# Nanobody substitutions against a CinA C-terminal domain-containing protein

The site on this CinA C-terminal domain-containing protein from Pseudomonadota posed a mixed chemical problem. Its largely helical surface set leucine and tryptophan beside acidic and basic side chains, so a binder had to cover nonpolar groups without leaving nearby charges unpaired.

Target sequence: MTDVELMQLSTEVGQHLLRLRATVTTVESCTGGWIAKVLTDIPGSSQWFERGFVTYSNEAKEELVGVTAASLDRFGAVSEQVVREMAEGARRLADANFALSISGIAGPDGGTAEKPVGTVWFGFAAVGRPTLTRQQVFSGDRETVRRQATAWALLTLRDHFLEN

Starting nanobody (VHH) sequence: QVQLQESGGGLVQPGGSLRLSCAASGFTFSLSNMNWVRQAPGEGREWVSSIFWDGGETYYADSVKGRFTIARDNVKNTLYLLMDSLKSDDTAVYYCARSFVDSGPEDIEFKSWGQGTQVTVSS

Here is the predicted structure of the unmutated complex.
């Protein structure tokens, strides 16, 4: 996805959030704040985005959004359970309608046979709904993985929570 | 309002060709995964083909590989299915459908459907 396409997507997401009178927060690891940057590129975005979190270490995940040490120890930071806890914690702390969480292995290093480079887990917490979790494995270099993960998170939020 | 309208169906002899079209509106077509799904008389719906928003990756059911081609025109907001070497087993109503970005060929979940266009392959 190009930067122009990311702007188009962010515009669409912002329009849906405004129509719903809803807010979104983010809690990002491997994307380093890129989702928050894309959301805030839109003029007027303070109406639907007040805060985001960057939890670039396990300690930060625990301290900032309440991920449990047990989950980090048992499943690792790049896991379904950790992104669920990240999303739910961020949503509560931000008092938002929606929360996106992302944890993954952007590369070039850090992959394993079970979690190769490009593995990214996503969490989507929403008021009154069960938290949705998803995994993708993206191809490409570190920038491409982070860019694709940013786009995919926003597309998935749109498809499951903001349209229909 | 999301709208998907298929056209181009008809009666064709075995071995013939057809081109189906699906006009889309009410959503961002270029940022959506699109699909063809068919339903033969007395049967459930069968996934035929998908084209993804990102780079236009295409997927096909084994029954149509090498005979059918899915394509999209993001300027005209139109989805296509080119069907070659048609067989009697291809007789069905063909639906244009939008899927969730997080679903893939192994477990596709659909958001929106067209009304369908009839394809009949008969000698």
């Amino acid at each position: 996805m190009t930067d122009v396409e990311l702007m188009q997507l962010s515009t669409e997401v912002g329009q849906h959030l405004l129509r719903l009178r809803a807010t979104v927060t983010t809690v990002e690891s491997c994307t380093g704040g890129w989702i928050a940057k894309v959301l805030t590129d839109i003029p007027g975005s303070s109406q639907w985005f007040e805060r985001g979190f960057v939890t670039y270490s396990n300690e930060a995940k625990e301290e900032l959004v309440g991920v449990t040490a047990a989950s980090l120890d048992r499943f690792g930071a790049v896991s379904e359970q950790v992104v669920r806890e990240m999303a739910e914690g961020a949503r509560r702390l931000a008092d938002a309608n929606f929360a996106l969480s992302i944890s993954g292995i952007a590369g070039p290093d850090g992959g394993t046979a079970e979690k190769p480079v490009g593995t990214v887990w996503f969490g989507f917490a929403a008021v009154g709904r069960p938290t949705l979790t998803r995994q993708q494995v993206f191809s490409g270099d570190r920038e491409t993985v982070r860019r694709q993960a940013t786009a995919w998170a926003l597309l998935t939020l749109r498809d499951h929570f903001l349209e229909n | 309002q999301v709208q998907l309208q298929e056209s181009g169906g008809g009666l064709v002899q075995p071995g013939g060709s057809l081109r189906l079209s699906c006009a889309a509106s009410g959503f961002t077509f270029s940022l959506s995964n699109m699909n063809w799904v068919r339903q033969a008389p007395g049967e459930g719906r069968e996934w035929v083909s998908s084209i993804f928003w990102d780079g236009g990756e295409t997927y096909y059911a084994d029954s149509v590989k090498g005979r059918f081609t899915i394509a999209r025109d993001n300027v005209k907001n139109t989805l296509y299915l080119l069907m070659d070497s048609l067989k009697s087993d291809d007789t069905a109503v063909y639906y244009c459908a939008r899927s969730f970005v997080d679903s893939g060929p192994e477990d596709i979940e659909f958001k929106s459907w067209g009304q369908g266009t009839q394809v009949t392959v008969s000698s």

All structures and outcomes here came from computation, and none was measured. Numbering is sequential along each chain rather than by an antibody scheme. Every substitution was in the binder, and each candidate was built from and compared with the baseline, the best design up to that point.

## Serine for Glu57, tyrosine for Phe110

Serine in place of Glu57 and tyrosine in place of Phe110 gave a binder predicted to be tighter than the start. Neither position touched the target steadily, before or after. Binder Leu31 gained contact with target Met1, and binder Trp53 with target Ala151 and Trp152, suggesting an indirect effect. Both substitutions entered the baseline.

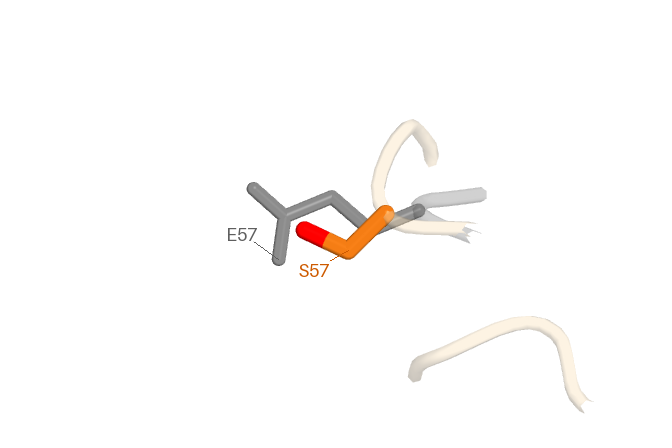
Serine (orange) in place of Glu57 (gray), with no target residue near enough to appear in blue. In every panel, a dashed line is a polar contact in that particular model; some don't hold up in repeat predictions, and the text doesn't count them.

## Tyrosine for Arg98, serine for Asp102

With tyrosine in place of Arg98 and serine in place of Asp102, predicted binding was greatly reduced. Arg98 had formed salt bridges with target Asp159 and Glu163, and Asp102 with target Arg134. The neutral replacements offered hydrogen bonds, probably a poor exchange for these charge pairs in CDR3.

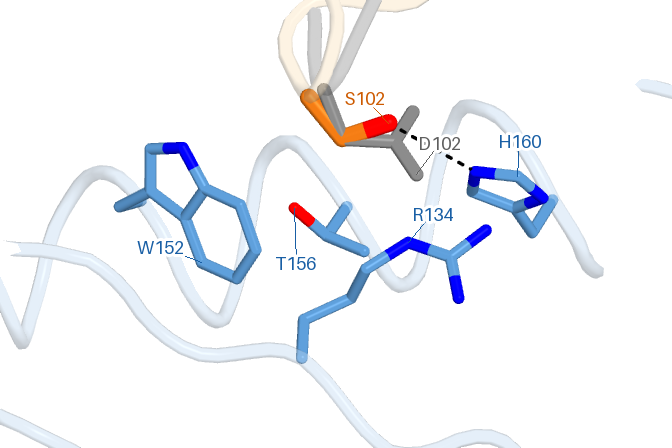
Serine in place of Asp102, with target Arg134, Trp152, Thr156 and His160.

## Histidine for Thr28, arginine for Lys111

In silico, histidine in place of Thr28 with arginine in place of Lys111 lowered affinity. Histidine kept the hydrogen bond to target Glu12 but lost threonine's contact with target Gln8. Arginine gained a salt bridge to target Asp159 as binder Arg98 lost its own, and it approached the like-charged target Arg158. Either substitution could have been responsible.

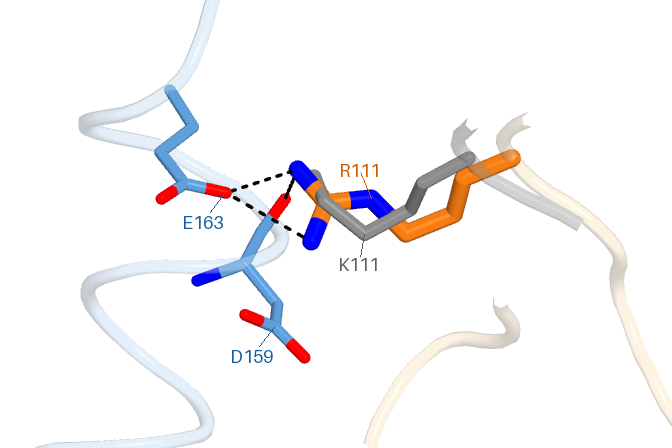
Arginine in place of Lys111, with target Asp159 and Glu163.

## Serine for Phe52, threonine for Ser57

The candidate with serine in place of Phe52 and threonine in place of Ser57 was predicted to bind about as tightly as the baseline. Neither CDR2 position engaged the target consistently in either form. Binder Trp53 lost contact with target Ala151 and Trp152 at no evident cost, and the baseline stood.

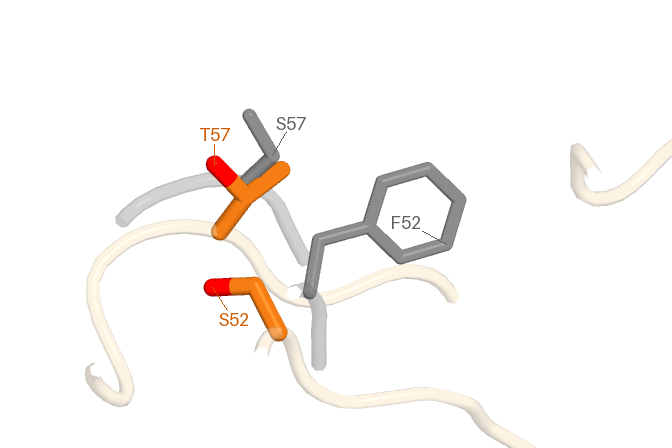
Serine in place of Phe52 and threonine in place of Ser57, with no target residue nearby.

## Histidine for Ser30, arginine for Lys111

With histidine in place of Ser30 and arginine in place of Lys111, modelled binding was essentially unaltered. Histidine hydrogen-bonded to target Gln8, which serine had only grazed, while arginine again took over binder Arg98's salt bridge to target Asp159. The substitutions may have been neutral or may have offset each other, and neither was kept.

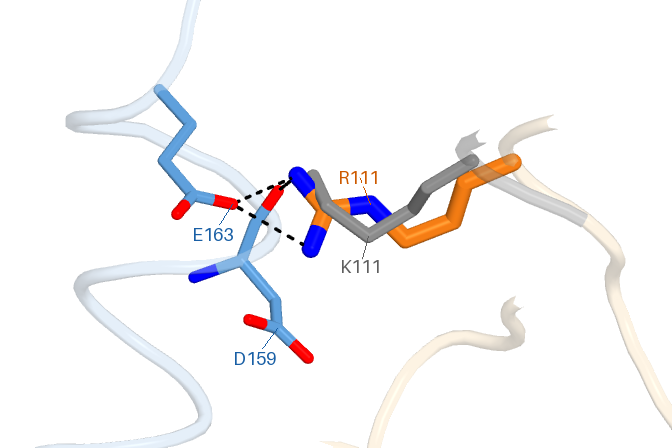
Arginine in place of Lys111, with target Asp159 and Glu163.

## Asparagine for Asp107

Asparagine in place of Asp107 left computed affinity about the same. Neither the acid nor the amide made lasting contact with the target, so this charge appeared dispensable. The baseline retained aspartate.

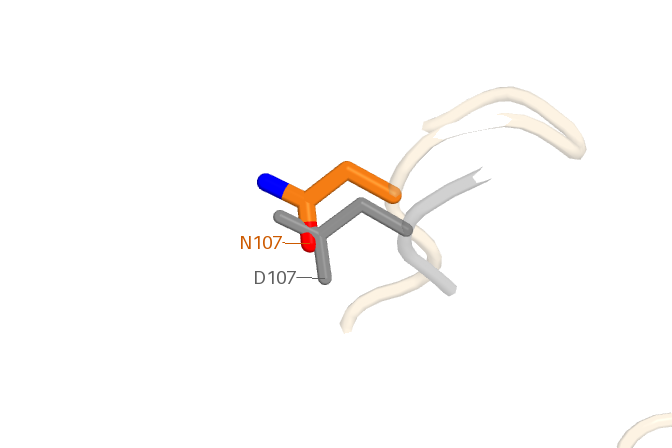
Asparagine in place of Asp107, with no target residue nearby.

## Aspartate for Arg98, histidine for Val101

Aspartate in place of Arg98 and histidine in place of Val101 produced a binder predicted to be far looser than the baseline. Reversing the charge at position 98 removed its salt bridges to target Asp159 and Glu163. Histidine added hydrogen bonds to target Thr156, but put a larger, polar ring against target Leu155, where valine may have fitted better.

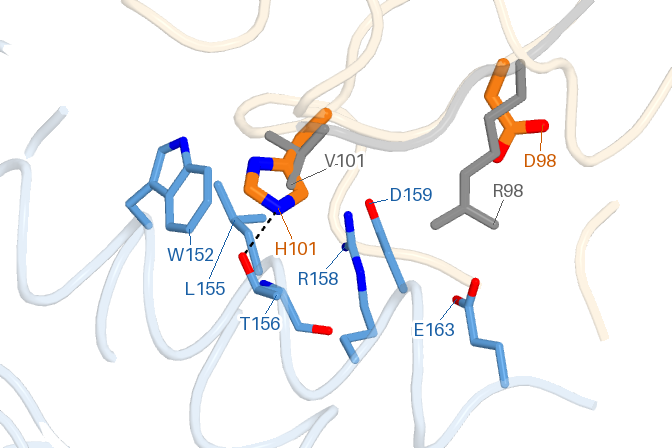
Aspartate in place of Arg98 and histidine in place of Val101, with target Leu155, Thr156, Asp159 and Glu163.

## Threonine for Leu31, isoleucine for Asp102

With threonine in place of Leu31 and isoleucine in place of Asp102, predicted binding was reduced. Threonine added a hydrogen bond to target Arg158 but gave up leucine's contact with target Leu9. Isoleucine reached target Leu132 and Thr156, yet could supply neither the salt bridge to target Arg134 nor the hydrogen bond to target His160. The new contacts apparently fell short of replacing the old.

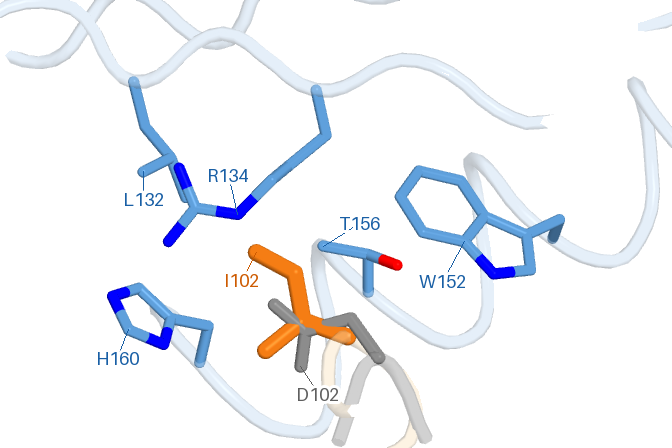
Isoleucine in place of Asp102, with target Leu132, Arg134, Trp152, Thr156 and His160.

## Leucine for Phe100, threonine for Gly104

In silico, leucine in place of Phe100 with threonine in place of Gly104 raised affinity. Leucine stayed against target Asp159 but lost the ring's contact with target His160, and position 104 had no stable partner either way. In CDR1, Thr28 gained contact with target Leu9 and a backbone hydrogen bond to target Glu12, while Ser30 hydrogen-bonded to target Glu5. The binder may have settled differently on the site. Both substitutions joined the baseline.

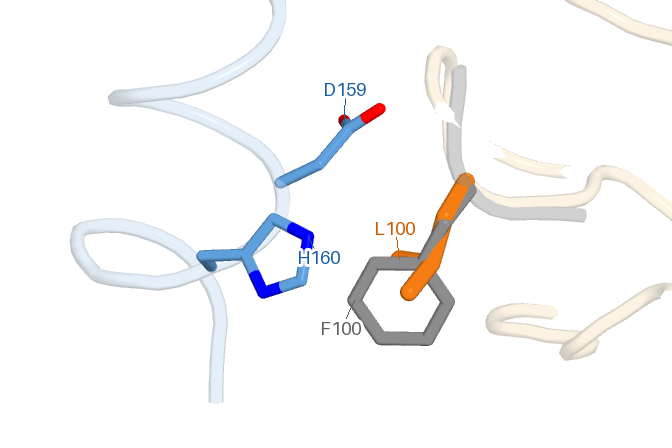
Leucine in place of Phe100, with target Asp159 and His160.

## Histidine for Leu100 and Asp102

The candidate with histidine in place of both Leu100 and Asp102 was modelled as a much looser binder. His100 added a hydrogen bond to the backbone of target Asp159. His102 touched more of the target but lacked the salt bridge to its Arg134, and the recently gained CDR1 contacts disappeared. Those losses plausibly outweighed the extra packing.

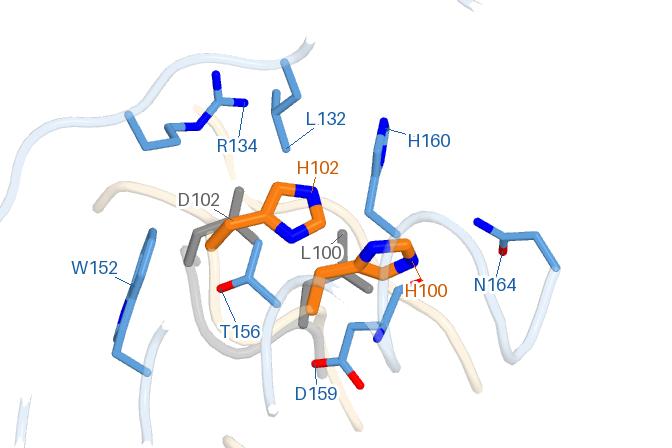
Histidine in place of Leu100 and Asp102, with target Arg134, Trp152, Asp159 and His160.

## Arginine for Gly26, phenylalanine for Leu31

With arginine in place of Gly26 and phenylalanine in place of Leu31, computed binding was reduced. Position 26 still only brushed target Glu12, and phenylalanine met target Met1, Glu5, Leu9 and Leu155 just as leucine had. The ring may have fitted less well, but the contacts did not explain the decline.

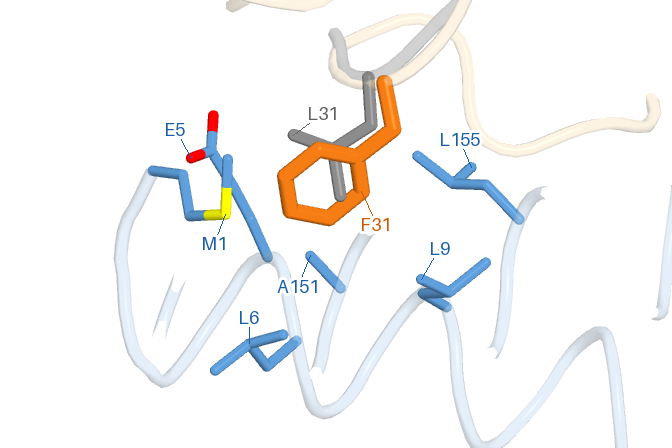
Phenylalanine in place of Leu31, with target Met1, Glu5, Leu9 and Leu155.

## Tyrosine for Leu100, glycine for Val101

Tyrosine in place of Leu100 with glycine in place of Val101 sharply lowered predicted affinity. The binder could not be placed reliably, so its new contacts were unknown. Leucine had rested on target Asp159, and valine on target Trp152, Leu155 and Thr156. Glycine would remove valine's packing and loosen the loop, though tyrosine may also have contributed.

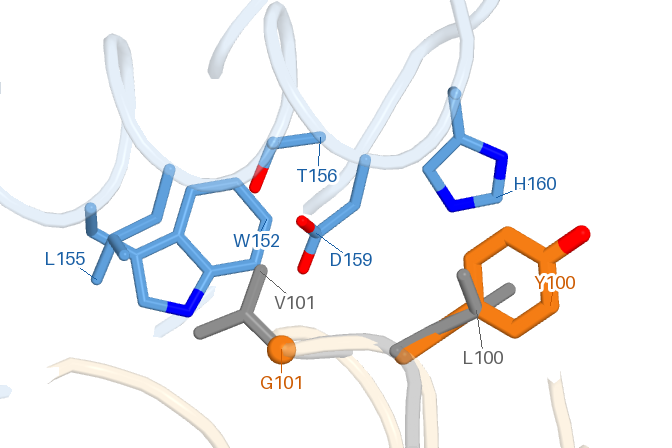
Tyrosine in place of Leu100 and glycine in place of Val101, with target Trp152, Leu155, Thr156 and Asp159.

## Tyrosine for Phe27 and Asp102

Tyrosine in place of both Phe27 and Asp102 gave a binder expected to be far looser than the baseline. Position 27 lost only glancing contacts with target Glu12 and Arg158. Tyr102 kept a hydrogen bond to target His160 and lay against target Arg134 without balancing its charge, a likely source of the loss.

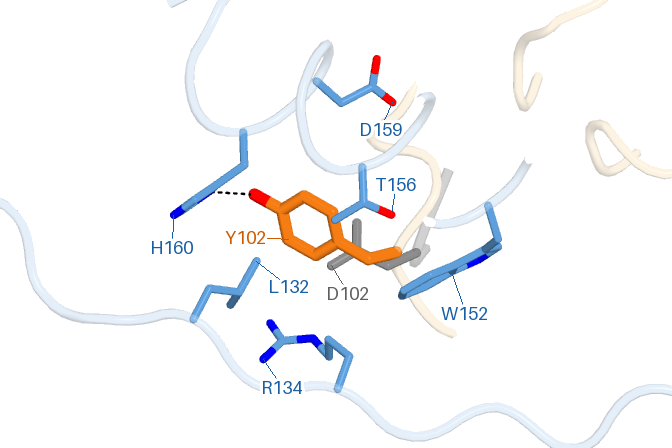
Tyrosine in place of Asp102, with target Leu132, Arg134, Trp152 and His160.

## Leucine for Thr28

With leucine in place of Thr28, predicted binding was reduced. Leucine touched target Gln8, Leu9 and Glu12 and kept the backbone hydrogen bond to that glutamate, but the bond from threonine's hydroxyl was gone. Binder Ser30 also let go of target Glu5. This lone substitution suggested that a small hydrogen-bond donor suited the position better than nonpolar bulk.

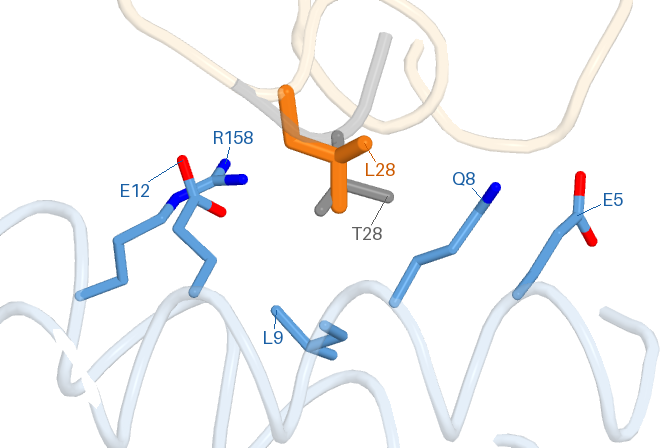
Leucine in place of Thr28, with target Glu5, Gln8, Leu9 and Glu12.

## Isoleucine for Gly55

In silico, isoleucine in place of Gly55 raised affinity, and it was carried into the baseline. Neither residue held a persistent contact with the target, leaving the gain unexplained at the interface. A branched residue restricts the backbone more than glycine does, so it might have steadied the loop bearing binder Trp53.

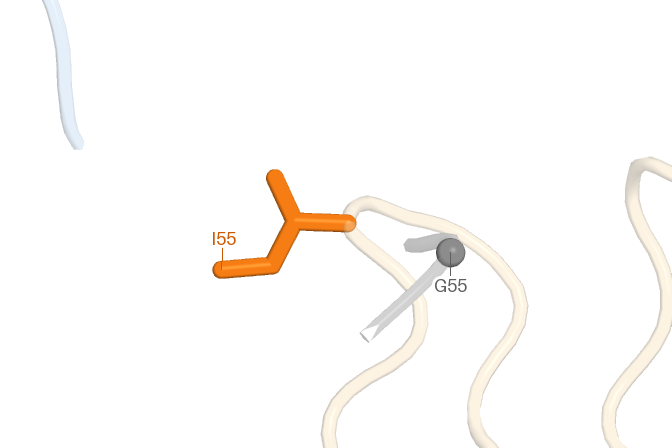
Isoleucine in place of Gly55, with no target residue nearby.

## Phenylalanine for Leu31, leucine for Ser32

The candidate with phenylalanine in place of Leu31 and leucine in place of Ser32 was predicted to bind much more loosely. Position 31 kept its partners, and position 32 still only skimmed target Arg158. However, binder Trp53 lost target Phe138 and Gln148, and binder Val101 lost target Trp152. Added bulk in CDR1 may have displaced the neighbouring loops.

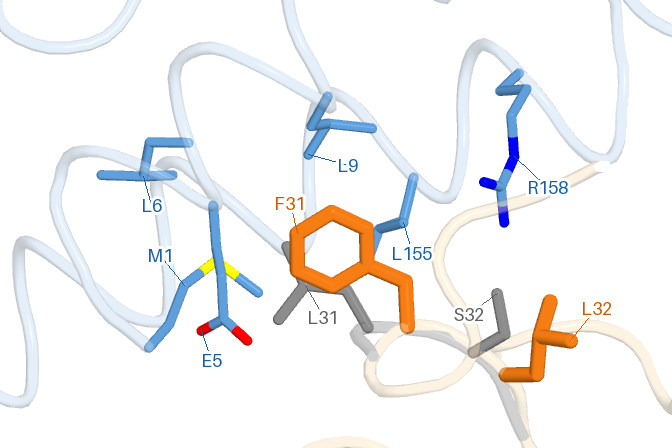
Phenylalanine in place of Leu31 and leucine in place of Ser32, with target Met1, Leu9, Leu155 and Arg158.

## Histidine for Leu100, glutamine for Asp102

With histidine in place of Leu100 and glutamine in place of Asp102, modelled binding was reduced. Histidine preserved the contact with target Asp159. Glutamine traded the salt bridge to target Arg134 for a hydrogen bond and lost hold of target His160, suggesting that an amide only partly replaced the acid.

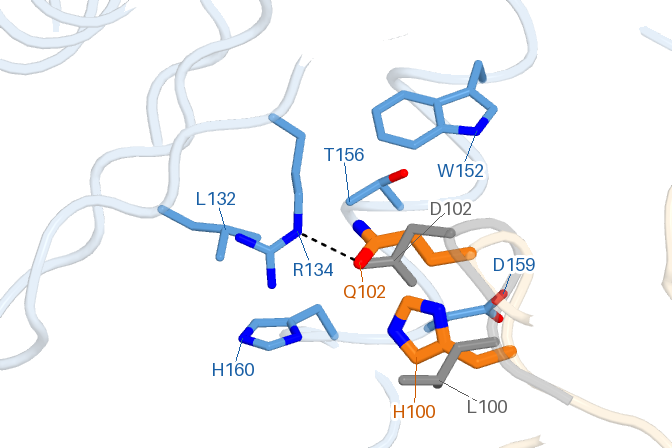
Histidine in place of Leu100 and glutamine in place of Asp102, with target Arg134, Trp152, Asp159 and His160.

## Leucine for Trp53, lysine for Asp102

Leucine in place of Trp53 with lysine in place of Asp102 greatly lowered computed affinity, and no dependable bound arrangement emerged. Tryptophan had spanned target Met1, Phe138, Gln148, Trp152 and Leu155, a surface probably too broad for leucine. Lysine would also have brought a positive charge toward target Arg134. The two effects could not be separated.

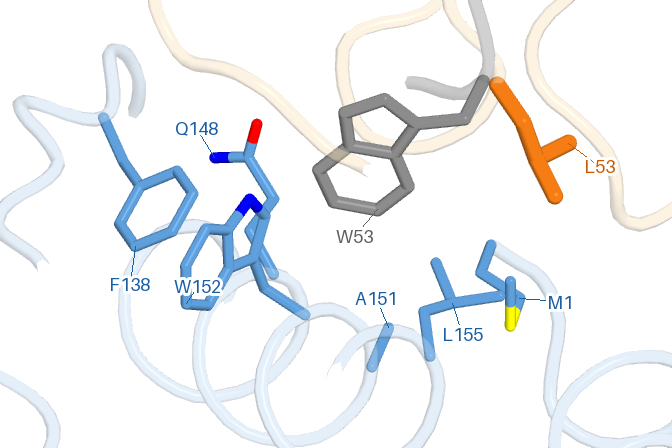
Leucine in place of Trp53, with target Met1, Phe138, Gln148, Trp152 and Leu155.

## The final design and the target's preferences

The best design carried serine in place of Glu57, tyrosine in place of Phe110, leucine in place of Phe100, threonine in place of Gly104 and isoleucine in place of Gly55. It was predicted to bind far better than the start, with a confidently modelled interface.

Final sequence: QVQLQESGGGLVQPGGSLRLSCAASGFTFSLSNMNWVRQAPGEGREWVSSIFWDIGSTYYADSVKGRFTIARDNVKNTLYLLMDSLKSDDTAVYYCARSLVDSTPEDIEYKSWGQGTQVTVSS

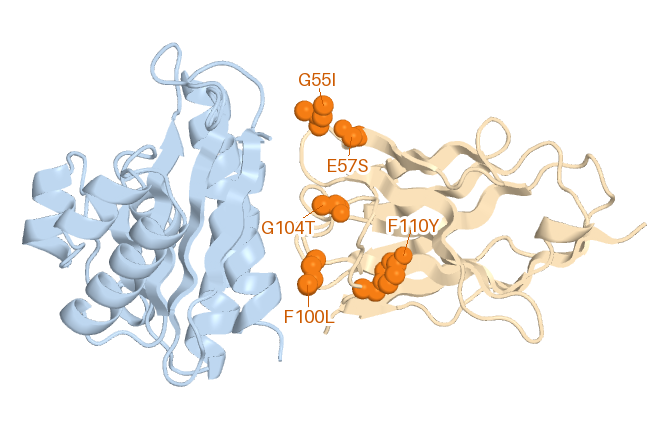
The final complex, with the target pale blue, the binder pale orange and side chains differing from the start as orange spheres.

The predictions favored a nonpolar centre, with binder Leu31, Trp53 and Val101 gathered around target Leu155 and offering aliphatic side chains alongside a broad aromatic ring. Around it they favored matched polar partners: an acid at binder position 102 for target Arg134 and His160, arginine at 98 for target Asp159 and Glu163, and a small hydroxyl-bearing residue at 28 for target Glu12. Binder Leu100 and Lys111 also lay against target Asp159.

They disfavored removing or reversing the charges at 98 and 102, enlarging residues 28, 31 or 32, and shrinking 53 or 101, although most of that evidence came from paired substitutions. The predicted gains came with these anchor residues intact, and mostly involved positions outside direct contact with the target.